Client: The target is a cyclase from the Terrabacteria group: MATMFVKHTVNDYASWKRVYDDFAQYRKENGVTGASVHRDAADPNTLVVTHQFGSLSQAQAFANSEELKSTMEKAGVSGPPEIWFTEDVESTPY

The starting nanobody, numbered sequentially along its chain, is: EVQLVESGGGVVQPGGSLRLSCAASGFTSNIPFMYWYRQAAGIERELIASIIGDTNKNYVDSVKGRFTISRDNSENTMYLQMNSLRAEDTGLYYCAAFQPIVSKNRSEEYWGQGTLVTVSS

Consultant: All structures and effects on binding here come from computed models of the complex, not from measurements.

Client: Would a variant with P32F and P100V bind the target better or worse than the starting design?

Consultant: Far better, by prediction. In CDR1, F32 keeps the proline's contact with target K69 and also reaches E73. In CDR3, P100 only grazes target I83, whereas V100 rests against N64, I83 and F85. Fuller packing probably helps, though neither change can be credited alone. This variant becomes the template, the design on which changes are made.

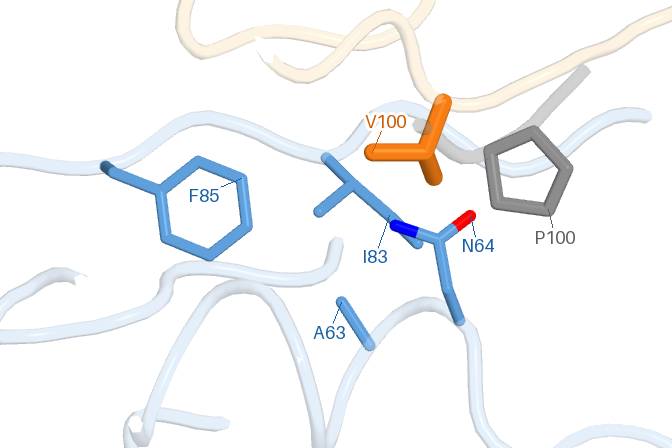
P100V beside target A63, N64, I83 and F85, with the old side chain gray, the new one orange and target residues blue. Only one of the repeated predictions is pictured each time, with dashes for its possible hydrogen bonds; only those that persist from model to model count as bonds in the text.

Client: Do Y35N and N58V make the association less stable?

Consultant: Yes, the modelled association becomes much less stable. Y35 in CDR1 covers G79 and P80 in a target loop, but the shorter asparagine reaches only P80. In CDR2, V58 still touches target S78 but cannot replace the asparagine's hydrogen bond to N11. Nearby contacts shift too, and binder S50 loses its bond to the S78 backbone. The template stays.

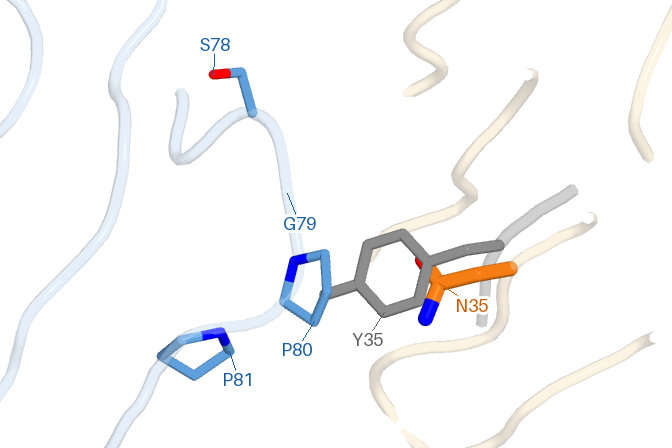
Y35N beside target S78, G79, P80 and P81.

Client: Does the variant with F32Y and F98Y hold on more tightly?

Consultant: Seemingly not; its predicted grip loosens. Y32 keeps target K69 but loses E73, while the ring at 98 in CDR3 leaves target P81 and I83 for P80. Each change adds only a hydroxyl, which may be enough to reposition a ring. Neither is kept.

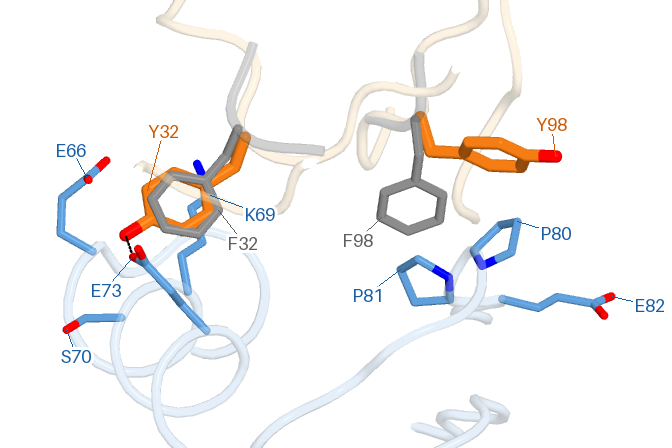
F98Y and F32Y with target residues including K69, E73, P80 and P81.

Client: What are F32E and S107W likely to do to binding?

Consultant: They are predicted to diminish it greatly, so both are dropped. E32 still touches target K69 but brings a negative charge near E66 and E73. In CDR3, S107 hydrogen-bonds to the backbone of target I83 through its own backbone and its hydroxyl; tryptophan lies against P81 and I83 without those bonds. Repulsion and lost strand pairing could both contribute.

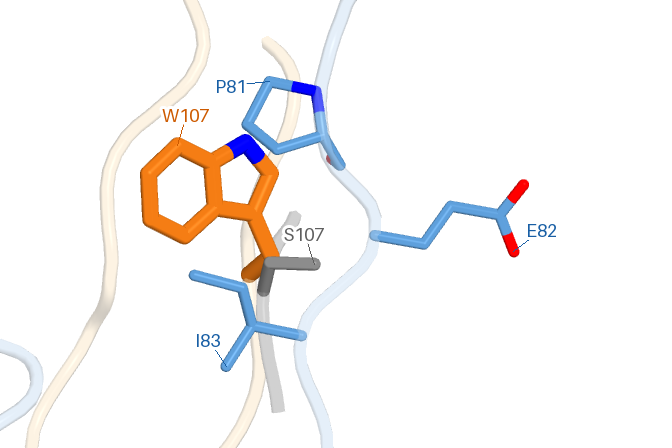
S107W beside target P81, E82 and I83.

Client: Following N56V and R106L, how does the binder compare with the template?

Consultant: It is expected to bind far worse. In the template, N56 in CDR2 hydrogen-bonds to the backbone of target E73 and V77, and R106 in CDR3 leans on target W84. Valine's side chain cannot make such bonds, a plausible cost, but the variant has no reliable placement on the target, so its contacts are unknown.

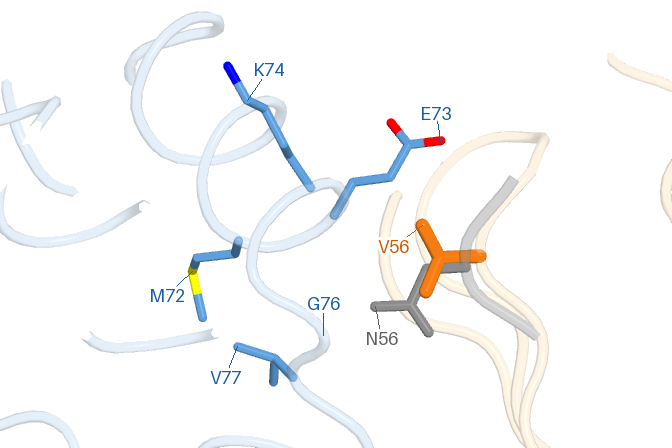
N56V laid onto the template's pose, near target M72, E73, G76 and V77.

Client: Is Y35R with N56R an upgrade?

Consultant: No, a steep predicted downgrade, again without a trustworthy bound arrangement. Long, charged arginines replace the ring lying over target G79 and P80 and the amide bonding to the E73 and V77 backbone. They may fit poorly so close to the target's main chain. The template stands.

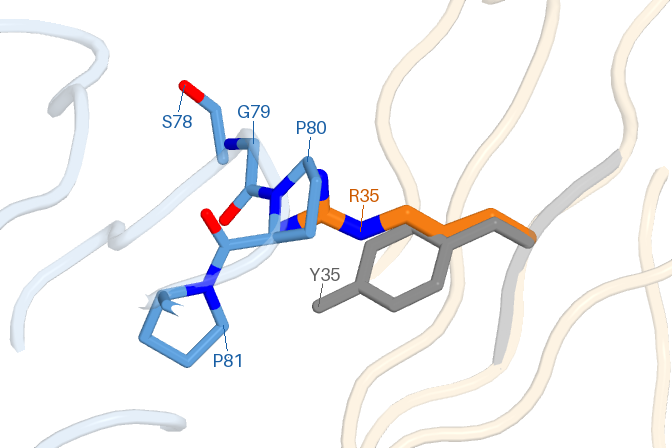
Y35R laid onto the template's pose, near target S78, G79, P80 and P81.

Client: Would D54K with V102T bind better or worse than the template?

Consultant: Neither; the prediction is about the same, and they are not kept. Position 54 in CDR2 bonds to target E73 through its backbone, which may explain why reversing its charge is tolerated. In CDR3, T102 keeps the valine's contact with target Q60 and adds a backbone hydrogen bond to it, without evident benefit.

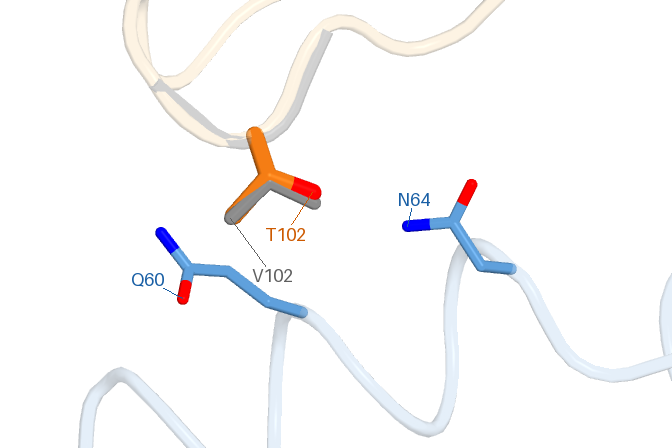
V102T beside target Q60 and N64.

Client: Do F33M and R106S destabilize the association?

Consultant: Yes, it is computed to be less stable, so the template stays. The direct contacts do not explain why: M33 in CDR1 meets target M72 and P81 as the phenylalanine does, and S106 still touches target W84. The cost may be indirect, since binder V100 loses target N64 and I83, and binder V102 loses Q60.

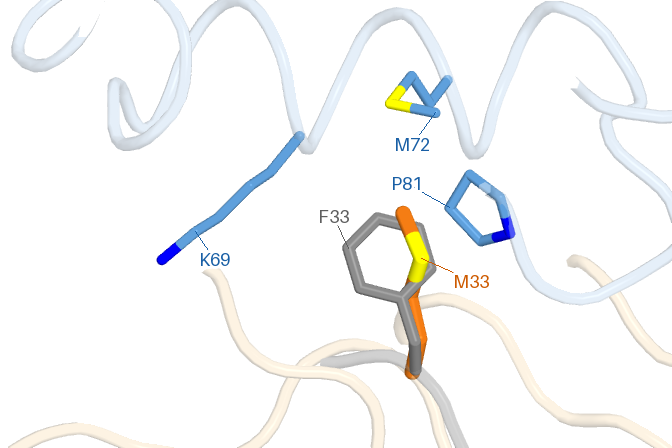
F33M beside target K69, M72 and P81.

Client: Does the variant with I52H and R106M grip the target more tightly?

Consultant: Seemingly not; its predicted hold is far weaker, and the model cannot place it with confidence. In the template, I52 in CDR2 nestles against target E73, V77 and S78, where a more polar, flat histidine may fit badly. However, R106 on target W84 is also replaced, so the cause remains open.

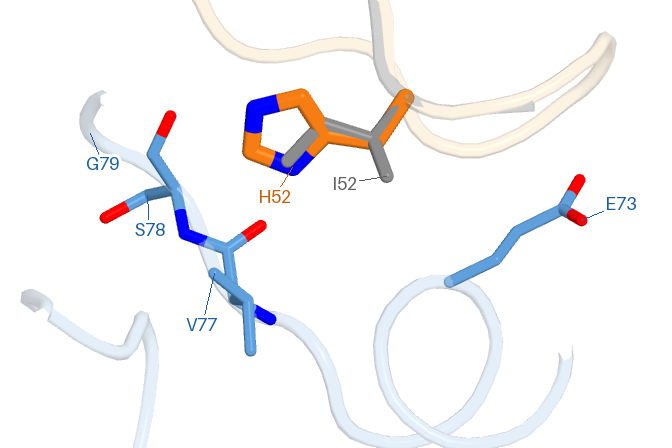
I52H laid onto the template's pose, near target E73, V77, S78 and G79.

Client: What are D54Y and F98V likely to do to binding?

Consultant: Likely enhance it, according to the prediction, and both enter the template. Y54 retains the backbone bond to target E73. V98 keeps target P81 but gives up the phenylalanine's contact with I83, and binder V102 slips off target Q60. These contacts do not account for the gain.

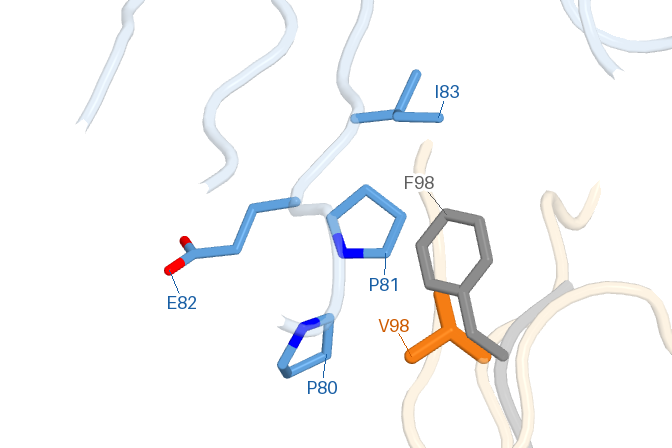
F98V beside target P80, P81, E82 and I83.

Client: Following F32E and V100I, how does the binder compare with this new template?

Consultant: It binds far worse in the model. E32 loses the ring's contact with target E73 and sits near the like charge of E66. I100 keeps target I83 but trades N64 and F85 for A63. Repulsion is again a reasonable suspect, although the extra bulk at 100 may matter too.

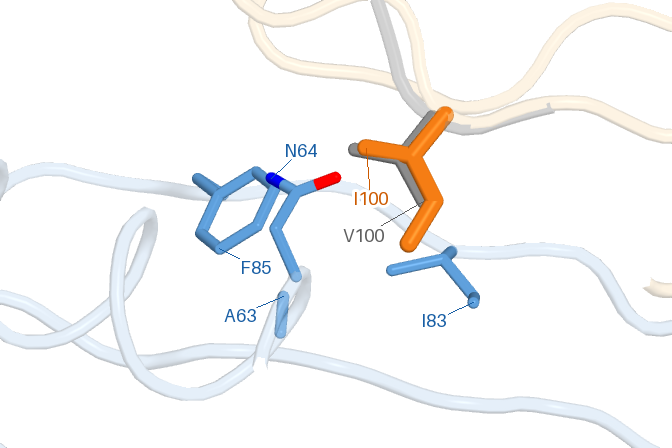
V100I beside target A63, N64, I83 and F85.

Client: Is G53E with N56G an upgrade?

Consultant: No, a large downgrade in predicted binding. G53 in CDR2 only brushes target E73, and glutamate there puts a negative charge near both E66 and E73. G56 bonds to E73 through its backbone but lacks the amide that holds the target's E73 and V77 backbone. Binder F32 and Y54 also lose E73, suggesting a wider disturbance. Neither change is kept.

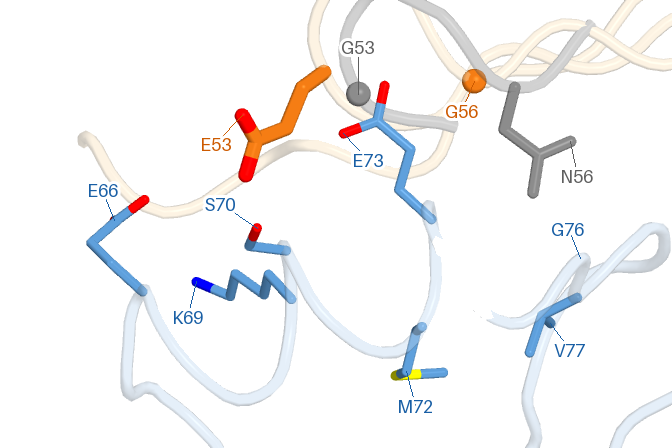
N56G and G53E with target residues including E66, K69, E73 and V77.

Client: Would F32W with T55S bind better or worse than the template?

Consultant: Neither; they are expected to be about level, so the template is unchanged. W32 preserves the packing against target K69 and E73 and adds a hydrogen bond to the K69 backbone. In CDR2, S55 bonds to E73 through backbone and hydroxyl, just as threonine does. Both changes seem to conserve the useful chemistry.

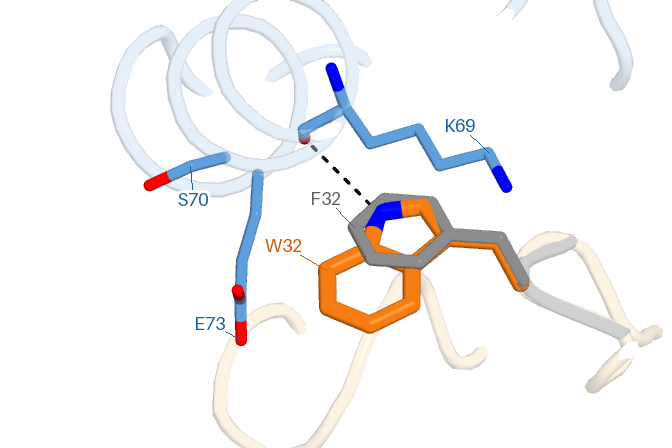
F32W beside target K69, S70 and E73.

Client: Do V98W and V100P make the association less stable?

Consultant: Yes, far less stable by prediction, and the variant is set aside. W98 keeps target P81, adds a hydrogen bond to its backbone and reaches I83. But P100 merely skims target N64, where valine fits against N64, I83 and F85. That lost packing seems the likelier cause.

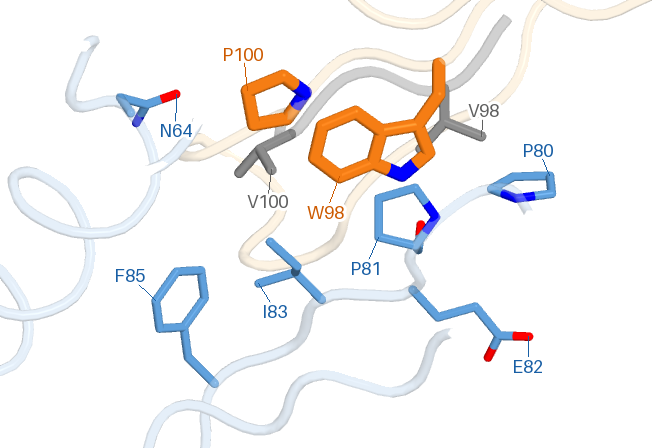
V98W and V100P with target residues including N64, P81, I83 and F85.

Client: Does the variant with F32D and S50D hold on more tightly?

Consultant: Seemingly not; its modelled grip loosens. D32 forms a salt bridge with target K69, but lies near E66 and no longer touches E73. In CDR2, D50 bonds to the backbone of target G79, where serine bonds to that of S78. A salt bridge may not compensate for losing a ring among acidic neighbours, though D50 could share the blame. The template stays.

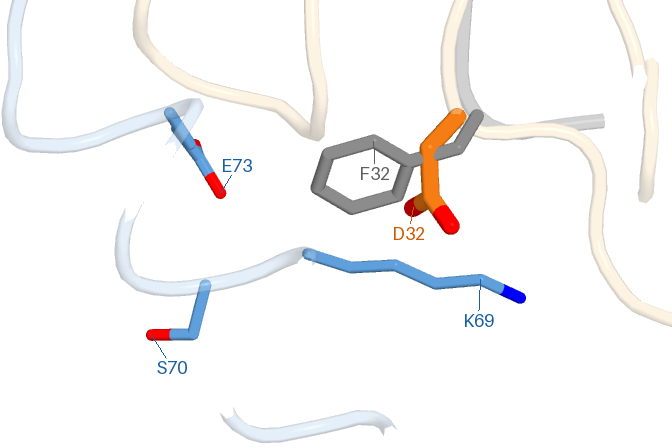
F32D beside target K69, S70 and E73.

Client: What are F32W and V98F likely to do to binding?

Consultant: Likely diminish it, the prediction says, so neither is adopted. W32 bonds to the backbone of target K69 but this time loses E73. F98 adds target I83 to the valine's P81 contact, while binder I52 loses target S78. Since W32 is tolerated alongside T55S, suspicion leans toward F98 or the combination.

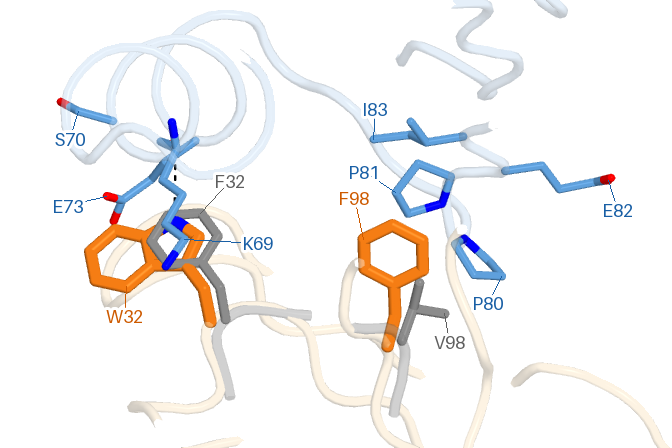
F32W and V98F with target residues including K69, E73, P81 and I83.

Client: Following G53N and Y54S, how does the binder compare with the template?

Consultant: Its computed binding is far worse. N53 just grazes target E66 instead of E73, and S54 loses the backbone bond to E73. Binder F32, S50 and I52 also lose contacts. Glycine permits backbone shapes that other residues resist, so replacing G53 may distort CDR2, which would fit the G53E variant too.

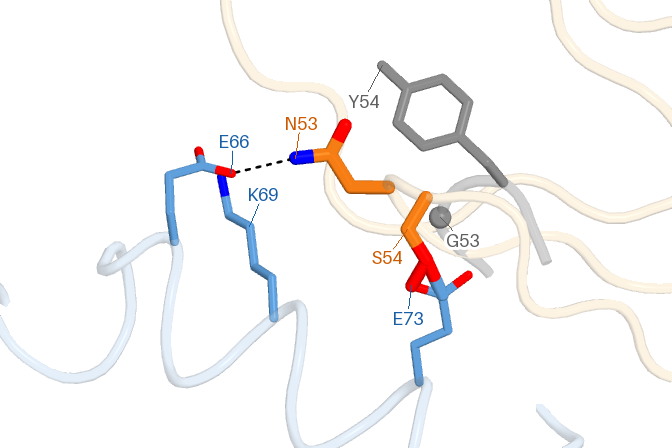
G53N and Y54S beside target E66, K69 and E73.

Client: Is V98W with E109L an upgrade?

Consultant: Yes, a predicted upgrade, and both join the template. Where valine only touches target P81, W98 also bonds to its backbone and reaches I83. In CDR3, E109 hardly meets target P80, whereas leucine settles against that nonpolar ring. Binder S107 gains a bond to the P81 backbone, and binder V100 exchanges target I83 for A63. Neither change is isolated, but this supports V100P as the problem in the earlier W98 variant.

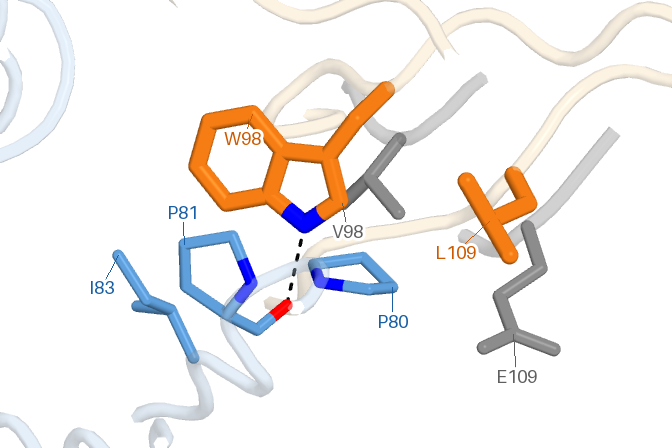
V98W and E109L beside target P80, P81 and I83.

Client: Would Y54R with V102T bind better or worse than this template?

Consultant: Neither; predicted binding is about the same, so the template stays. R54 keeps the backbone bond to target E73. T102 rests against target Q60 in place of the valine's backbone bond to it. Both positions appear to allow some freedom of side chain.

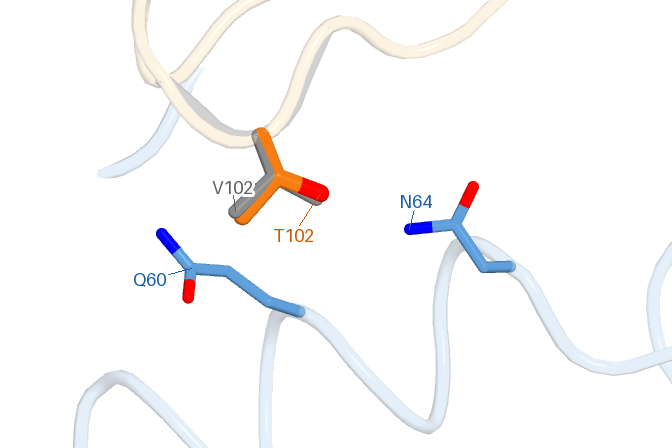
V102T beside target Q60 and N64.

Client: Which design comes out best overall?

Consultant: The one carrying P32F, D54Y, F98W, P100V and E109L relative to the start. It is predicted to bind far better than the starting design, with a confidently modelled interface. Its sequence is: EVQLVESGGGVVQPGGSLRLSCAASGFTSNIFFMYWYRQAAGIERELIASIIGYTNKNYVDSVKGRFTISRDNSENTMYLQMNSLRAEDTGLYYCAAWQVIVSKNRSELYWGQGTLVTVSS

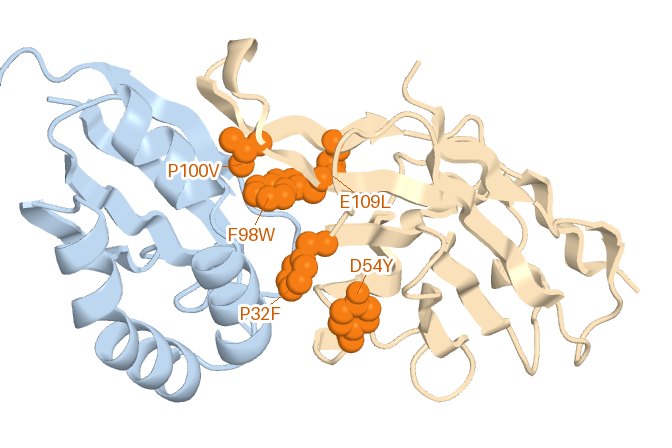
The whole final complex, with the target pale blue, the binder pale orange and side chains that differ from the start as orange spheres.

Client: So what does this target want from a binder?

Consultant: The changes come in pairs, so preferences at single positions are inferences. Against the target helix bearing K69 and E73, the predictions favor phenylalanine at binder position 32, with tryptophan tolerated in one pairing. They favor keeping the rings of F33 on target M72 and P81, and of Y35 over target G79 and P80.

In CDR2, they favor nonpolar I52, glycine at 53, a hydroxyl at 55 for target E73, and amides at 56 and 58 for the target's backbone and N11, respectively. Position 54 bonds through its backbone and accepts several side chains.

In CDR3, they favor valine at 100 against target N64 and F85, and W98 together with L109 over target P80, P81 and I83. Binder N105 and S107 pair with the target strand at F85 and I83, with R106 resting on W84 between them.

The predictions argue against acidic residues at binder positions 32 and 53, near target E66 and E73, against proline at 100 and against bulk at 107. Every variant replacing binder Y35, G53, N56 or R106 is also predicted to bind worse.